A binder for this site on a HicB-like antitoxin domain protein had to meet three kinds of chemistry at once: a basic amino terminus, a patch of hydrophobic side chains, and a helix and loop rich in glutamate. An antibody Fv was varied against it step by step, each variant being compared with the best so far, the parent sequence. All structures and effects on binding were a prediction model's presumably reasonable guesses, and none was measured.

Target: MKKKRQFTVIIEEGEDGYLIGTALELKGCHTQGKTVEELLKNIREAIELYLEVEGVEGEEEPYIKEIVGIQKVAV

Starting Fv: VH: QVQLVQSGAEVKKPGASVKVSCKASGYIFRYGVLHWVRQAPGQGLEWMGETDAEDGSTTYNEKFKGKATMTRDTSTSTAYMELSSLRSEDTAVYYCTIEGFGESGALYWGQGTLVTVSS VL: DIVMTQTPLSLSVTPGQPASISCRSSQSLLDSDGDTYLEWYLQKPGQSPKLLIYKASNRLSGVPDRFSGSGSGTGFTLKISRVEAEDVGVYYCFQSFTAPWTFGGGTKLEIK

Co-folded model of the target and the binder:
């Protein structure tokens, strides 16, 4: 189906030129890659596995209900 | 692993209603989109509609609007389809299925529920 | 609604011989994203349908490589290079391009 469920990925600089991606809505769901393209491929696979591995019974409060924004704040 | 287990076969009289259940396990239920597919005896497959488990929103095949009502209960990881004003033409096997979370089609299927409508 | 037309309605194949099933859609299934939203399912006798091919040509993991899908736009083909007894059942094409999603009428494969 054309419209797909989406997840928010934060991409950060890691060691030795690697990028680290974290799926914010999914607790502990992260991966790495040498390019953004590779990272996005890897995080998609990690998300897919997470969704099937973490499947649980019963009503479930989301880890993050909804992300409404990401903001830098100066101090 | 992902499983969809449907309620048992039903025999109903014309004019009655039936509610078929589909209990899901092995994935985070609220991220799934559940579909219902009908198969009349000796006939092909027919898509009836889908429910987004996150908010309960449903898209119906227009053919089944007013006949089918699709809901879900996140506390029990269960999807439901109720068929109203049953007629003999509603005799069929009804499947629940979910899309795979990758780039794939309807990857996981329930075992099907036979609903028989006879006088 | 997109009408999906399968041919033949049935075929009977000697084990080890090839089989070919055609599917045509009433409008193009090629999206602006470059993907073609056509799937193939097999329903073995007494079983639920199983996904074989997605996006016209991608074989699902675990599906034998004797199954292949091809085509674009409105014309599609499922081929089985060497039919085996376990391949018996009804094959359905399915469009996942525009709601309502629609199946073809099915093609019954039997062993001669």
């Amino acid at each position: 189906m054309k419209k797909k469920r989406q997840f928010t990925v934060i991409i950060e600089e890691g060691e030795d030129g690697y990028l680290i991606g974290t799926a914010l809505e999914l607790k502990g769901c992260h991966t790495q890659g040498k390019t953004v393209e590779e990272l996005l491929k890897n995080i998609r696979e990690a998300i897919e596995l997470y969704l099937e591995v973490e499947g649980v019974e019963g009503e479930e409060e989301p880890y993050i209900k909804e992300i409404v924004g990401i903001q830098k704040v100066a101090v | 692993q992902v499983q969809l287990v449907q309620s048992g076969a039903e025999v109903k009289k014309p004019g009655a209603s039936v509610k078929v259940s589909c209990k899901a396990s092995g994935y985070i239920f609220r991220y799934g989109v559940l579909h219902w597919v009908r198969q009349a005896p000796g006939q092909g497959l027919e898509w009836m509609g889908e429910t987004d488990a996150e908010d309960g929103s449903t898209t119906y095949n227009e053919k089944f609007k007013g006949k089918a009502t699709m809901t879900r209960d996140t506390s029990t990881s269960t999807a439901y389809m109720e068929l109203s004003s049953l007629r003999s033409e509603d005799t069929a096997v009804y499947y629940c299925t979910i899309e795979g979370f990758g780039e794939s089609g309807a990857l996981y299927w329930g075992q099907g529920t036979l609903v028989t409508v006879s006088s | 609604d997109i009408v999906m037309t399968q041919t033949p309605l049935s075929l009977s194949v000697t084990p080890g011989q090839p089989a070919s099933i055609s599917c045509r859609s009433s409008q193009s299934l090629l999206d602006s994203d470059g993907d073609t939203y056509l799937e193939w399912y097999l329903q073995k006798p007494g079983q639920s349908p199983k996904l074989l091919i997605y996006k016209a040509s991608n074989r699902l993991s675990g599906v034998p490589d004797r199954f292949s899908g091809s085509g674009s736009g409105t014309g599609f083909t499922l081929k089985i290079s060497r039919v085996e007894a376990e391949d018996v059942g009804v094959y359905y094409c399915f469009q996942s391009f525009t709601a309502p999603w629609t199946f073809g009428g099915g093609t019954k494969l039997e062993i001669k």

Heavy- and light-chain residues are prefixed H: and L:, and target residues have no prefix. Numbering is sequential along each chain and follows no antibody scheme.

The first step was H:Tyr31Arg/L:Ser96Asn. The tyrosine, in CDR-H1, lay against Arg5, Phe7, Leu26 and Leu51 and hydrogen-bonded to Arg5 through its backbone, while the serine grazed Met1 and Lys2. The variant ranked worse and was dropped. It could not be placed reliably, but arginine would plausibly suit a hydrophobic patch beside another arginine poorly.

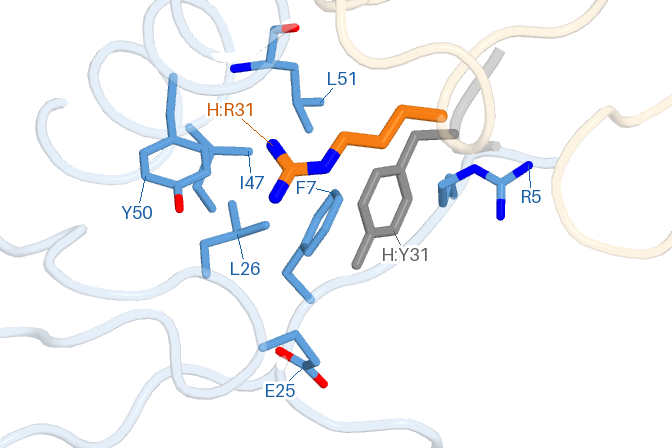
H:Tyr31Arg laid onto the parent's pose near Arg5, Phe7, Leu26 and Leu51, with the old side chain gray, the new one orange and target residues blue. Here and below, any dashes link polar atoms that lie close in one sampled model; the discussion ignores those that don't recur across predictions.

H:Gly102Arg/H:Ala106Gln altered CDR-H3, where the glycine brushed Glu48 and the alanine had no stable contact. The modelled interaction grew stronger, and this became the parent sequence. The arginine formed a salt bridge with Glu52, the glutamine just reached Lys2, and the H:Phe101 backbone gained a hydrogen bond to Glu52. Replacing a flexible glycine may have steadied the loop, although neither replacement was tested alone.

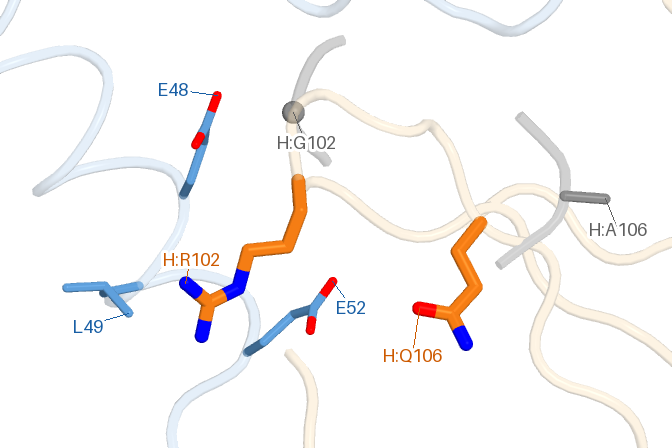
H:Gly102Arg/H:Ala106Gln with Glu48, Leu49 and Glu52.

Next, H:Glu54Gln/L:Asp31Thr neutralized a CDR-H2 glutamate salt-bridged to Arg5 and a CDR-L1 aspartate resting on Met1. This design was predicted to bind more tightly, and both replacements were kept. Glutamine held Arg5 by a hydrogen bond, and threonine stayed against Met1. The contacts alone did not explain the gain, though neutral groups generally cost less to remove from water.

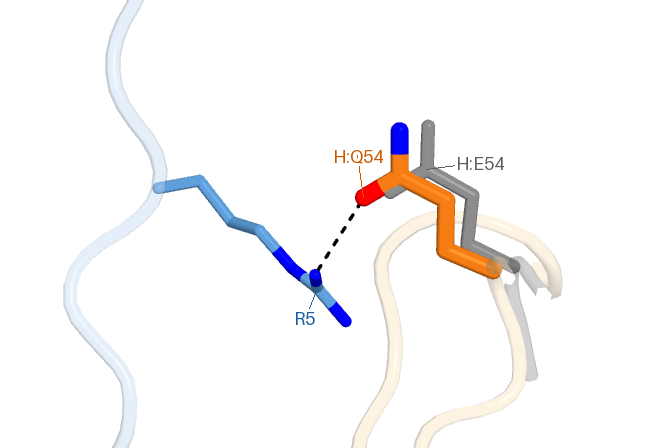
H:Glu54Gln beside Arg5.

In H:Gly32Pro/H:Phe101Leu, the original glycine made a backbone hydrogen bond to Arg5, and the phenylalanine covered Leu51 and Glu52 on the helix. Predicted binding weakened, so the parent sequence stood. Leucine lay against Arg5, Phe7 and Leu51, without the backbone bond to Glu52. Proline, which has no amide hydrogen, lost the bond to Arg5. Either loss could have been responsible.

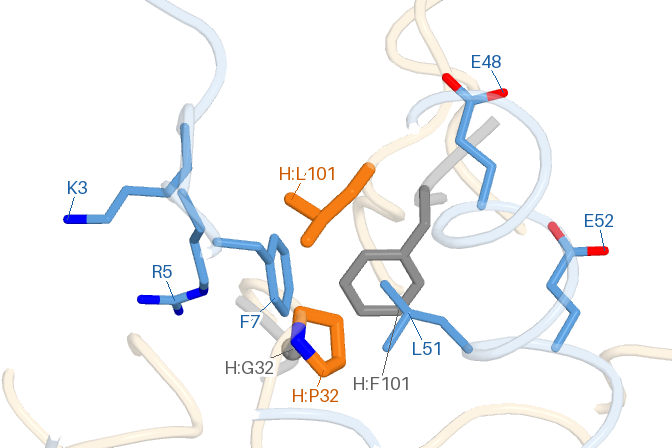
H:Gly32Pro/H:Phe101Leu with Arg5, Phe7, Leu51 and Glu52.

H:Gly26Val/H:Tyr31Ile replaced a glycine that skimmed Glu52 and Val56, along with the tyrosine on the hydrophobic patch. The pair ranked worse and was discarded. Valine found no steady partner. Isoleucine kept Arg5 and reached Ile64 but left Phe7, Leu26 and Leu51, and the backbone hydrogen bond between H:Ile28 and Leu51 disappeared. A short branched side chain probably could not span the patch as the ring had.

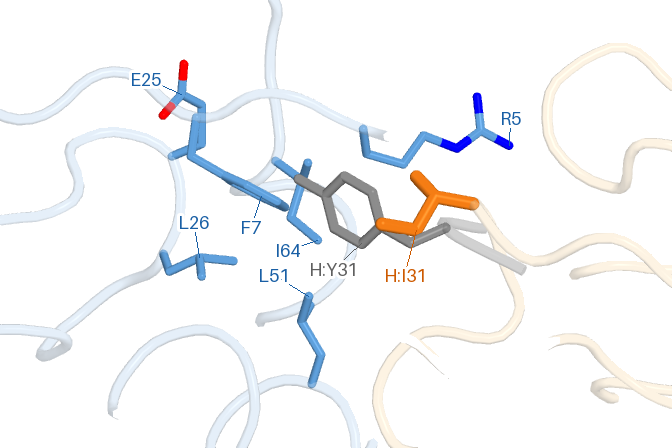
H:Tyr31Ile with Arg5, Phe7, Leu26, Leu51 and Ile64.

H:Tyr31Trp/H:Gly105Ala put a larger ring on the same patch and added a methyl group to a CDR-H3 glycine whose backbone bonded to Lys2. The variant was predicted to bind far more weakly and was rejected. No dependable pose emerged to explain this; crowding at either position was one possibility.

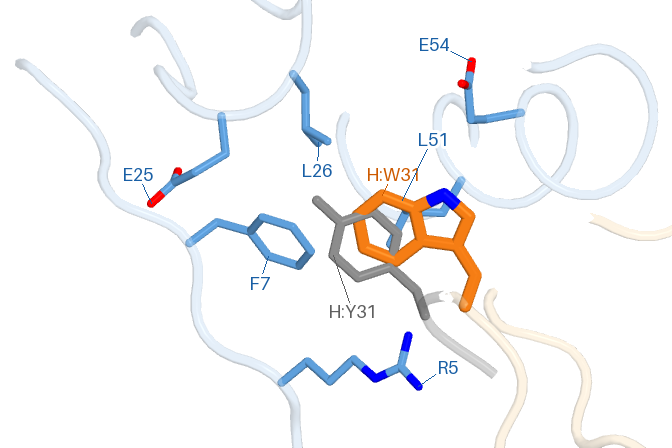
H:Tyr31Trp with Arg5, Phe7, Leu26 and Leu51.

Both replacements in H:Ile28Ala/H:Arg30Ile fell in CDR-H1. The isoleucine had touched Tyr50, Leu51 and Gly55, and the arginine had paired with Glu59 and leaned on Pro62. The ranking hardly moved, and the parent sequence was retained. Alanine preserved the backbone bond to Leu51, while the new isoleucine ran along Glu59 to Pro62. The backbone at H:28 seemed to matter more than side-chain size, and new packing may have offset the lost salt bridge.

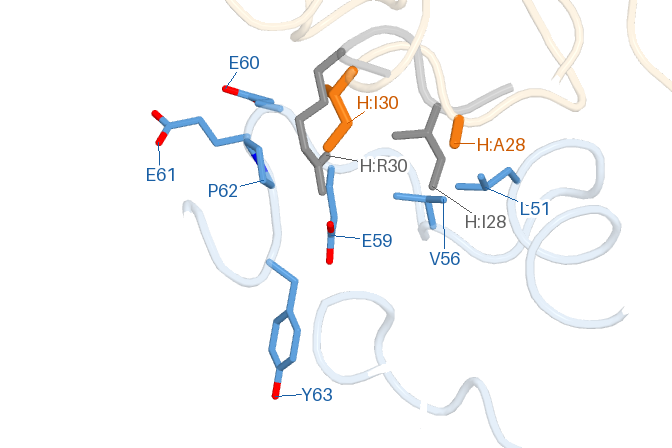
H:Ile28Ala/H:Arg30Ile with Leu51, Val56, Glu59 and Pro62.

H:Arg30Ile/L:Trp101Leu removed that arginine again, now with a CDR-L3 tryptophan that lay against Lys2. The modelled interaction became far weaker, and neither replacement was kept. Leucine scarcely reached Lys2, the isoleucine met Arg5, Pro62 and Lys65, and contacts from H:Glu99 to Lys3 and from L:Tyr37 to Met1 vanished. Because H:Arg30Ile had been tolerated with a different partner, suspicion fell on the loss of the tryptophan, whose broad ring may have supported the target's amino terminus.

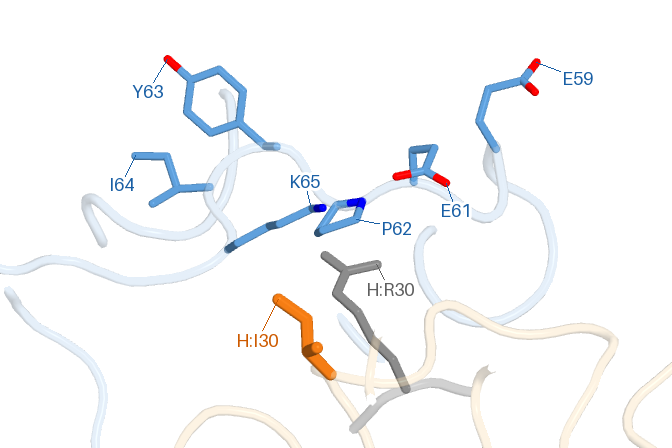
H:Arg30Ile with Glu59, Pro62 and Lys65.

The following step, H:Gly26Asn/H:Ile28Val, returned to the glycine near Glu52 and Val56 and the isoleucine on Tyr50, Leu51 and Gly55. It ranked better and supplied the new parent sequence. Asparagine lightly touched Leu51, Glu52 and Val53, valine kept Tyr50, Leu51 and the backbone bond, and H:Gln54 settled against Arg5. The loop may have fitted the end of the helix more comfortably, but these small changes gave no clear cause.

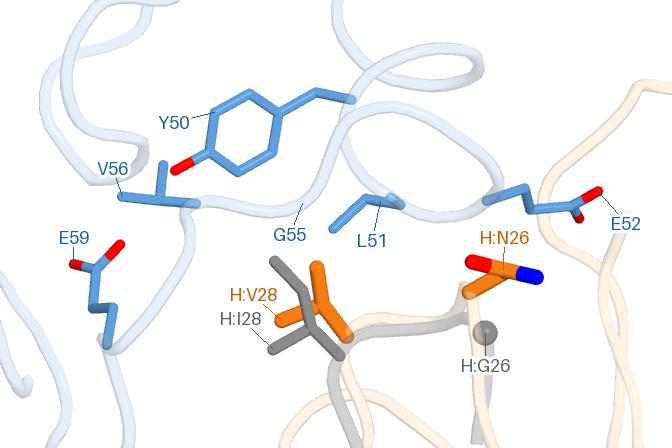
H:Gly26Asn/H:Ile28Val with Tyr50, Leu51 and Glu52.

H:Arg102Ser/L:Thr31Val exchanged the arginine paired with Glu52 and the threonine on Met1. Predicted binding was essentially unchanged, and the parent sequence stayed. Serine only grazed Glu48 and Glu52, valine remained on Met1, and L:Ser96 lost its backbone bond to Met1. The salt bridge therefore appeared dispensable.

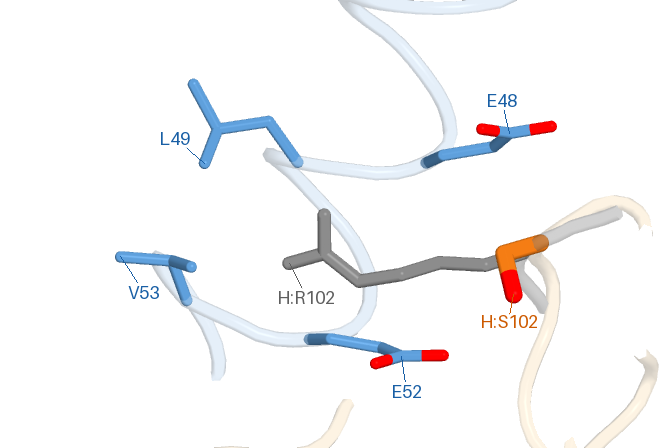
H:Arg102Ser with Glu48 and Glu52.

H:Arg102Gly/H:Gly105Phe took the same arginine from Glu52 and placed a ring on the glycine bonded to Lys2. This variant was predicted to bind more weakly and was set aside. Phenylalanine kept the backbone bond and added packing against Lys2 and Lys4, but H:Gly102 merely brushed Glu48. The packing of H:Gln54 on Arg5 and the bond from L:Ser96 to Met1 were lost. Restored flexibility at H:102 or bulk at H:105 could have outweighed the added contacts.

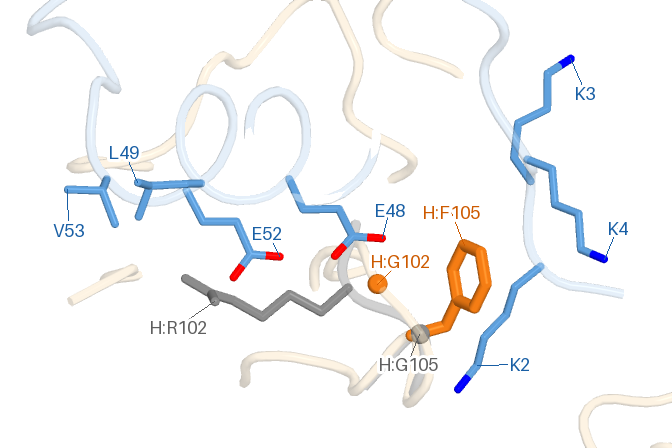
H:Arg102Gly/H:Gly105Phe with Lys2, Lys4, Glu48 and Glu52.

In H:Val28Ile/H:Phe101Thr, both old residues sat on the helix, valine at Tyr50 and Leu51 and phenylalanine at Leu51 and Glu52. The design ranked about level with the parent sequence and did not replace it. Isoleucine kept the valine's contacts and added Glu60. Threonine still touched Leu51 and hydrogen-bonded to Glu52 and the Glu48 backbone, suggesting that polar bonds could stand in for the ring.

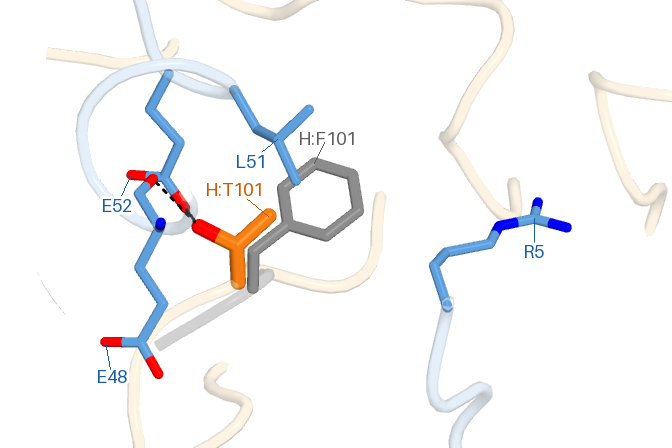
H:Phe101Thr with Glu48, Leu51 and Glu52.

H:Val33Leu/H:Phe101Glu changed that phenylalanine together with a CDR-H1 valine resting on Lys3. The result ranked far worse and was abandoned. Leucine touched Lys3 and Arg5, glutamate lay against Glu48, Leu51 and Glu52, and H:Glu99 lost its bond to Lys3. Repulsion from the two target glutamates was a likely cause, though the larger leucine may have contributed.

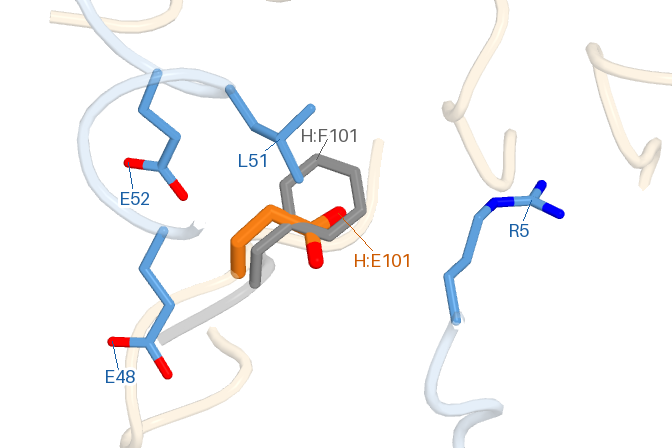
H:Phe101Glu with Glu48, Leu51 and Glu52.

H:Tyr27His/H:Gln54Gly replaced a CDR-H1 tyrosine at the fringe of Leu51 and Glu52 and the glutamine holding Arg5. The modelled interaction weakened, leaving the parent sequence in place. Histidine bonded to the backbone at Gly55 and Gly58 and touched Glu60, but H:Val28 lost Tyr50 and its bond to Leu51, and glycine hardly reached Arg5. New contacts with the target's loop apparently did not repay those losses.

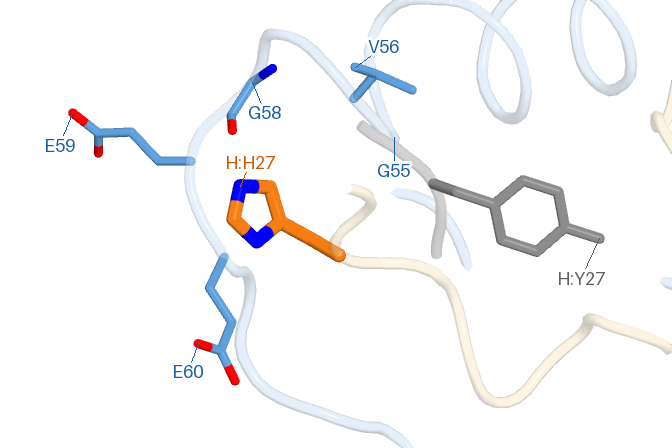
H:Tyr27His with Gly55, Gly58 and Glu60, the old binder laid onto the new pose.

H:Glu99Gly/H:Tyr108Phe removed two polar groups from CDR-H3. The glutamate had touched Lys2 and bonded to the Lys3 backbone, and the tyrosine had lain against Glu52 and hydrogen-bonded to it. Far weaker binding was predicted, and the variant was dropped. Neither new residue held a stable contact, and H:Val28 again lost Tyr50 and its bond to Leu51. The two hydrogen bonds may have anchored CDR-H3 across the site, but their separate shares were unknown.

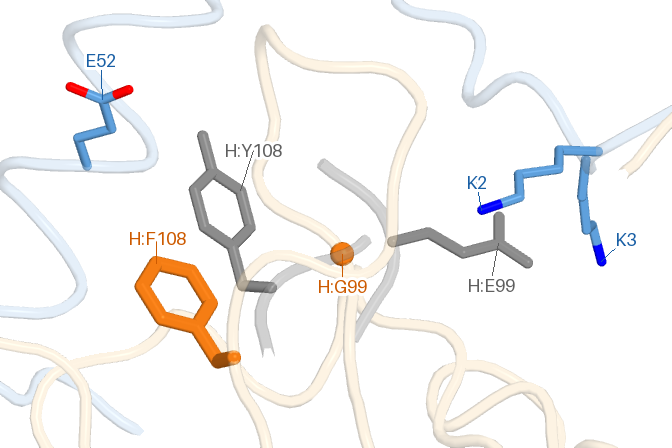
H:Glu99Gly/H:Tyr108Phe with Lys2, Lys3 and Glu52.

The best design overall carried H:Gly26Asn/H:Ile28Val/H:Glu54Gln/H:Gly102Arg/H:Ala106Gln/L:Asp31Thr. It ranked far better than the starting Fv, and its interface was predicted with moderate confidence.

Final Fv: VH: QVQLVQSGAEVKKPGASVKVSCKASNYVFRYGVLHWVRQAPGQGLEWMGETDAQDGSTTYNEKFKGKATMTRDTSTSTAYMELSSLRSEDTAVYYCTIEGFRESGQLYWGQGTLVTVSS VL: DIVMTQTPLSLSVTPGQPASISCRSSQSLLTSDGDTYLEWYLQKPGQSPKLLIYKASNRLSGVPDRFSGSGSGTGFTLKISRVEAEDVGVYYCFQSFTAPWTFGGGTKLEIK

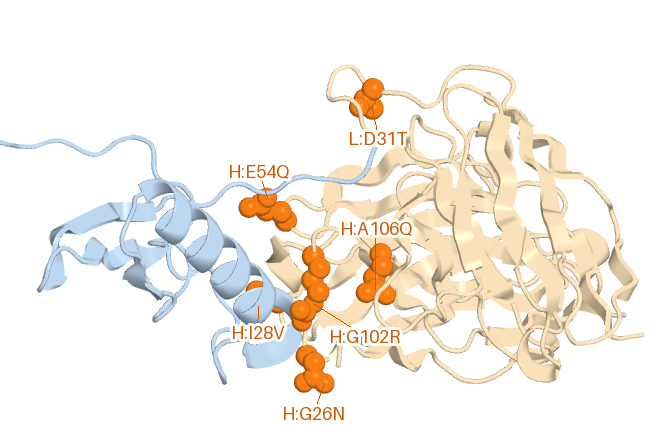
The final complex, with the target pale blue, the binder pale orange and side chains that differ from the start as orange spheres.

The predictions favored a binder that held the amino terminus and the helix together. Tyrosine at H:31 covered the hydrophobic patch, and a small or medium aliphatic residue at H:28 kept the backbone bond to Leu51. H:Gly32, H:Asp52 and a neutral H:Gln54 met Arg5, H:Glu99 and L:Trp101 held the basic terminus, and H:Tyr108 bonded to Glu52. Phenylalanine or threonine served at H:101, and arginine or serine at H:102. With the caution that every replacement was tested in a pair, the predictions argued against exchanging H:Tyr31, placing an acid at H:101, replacing the glycines at H:32 and H:105, or trimming H:Glu99, H:Tyr108 or L:Trp101.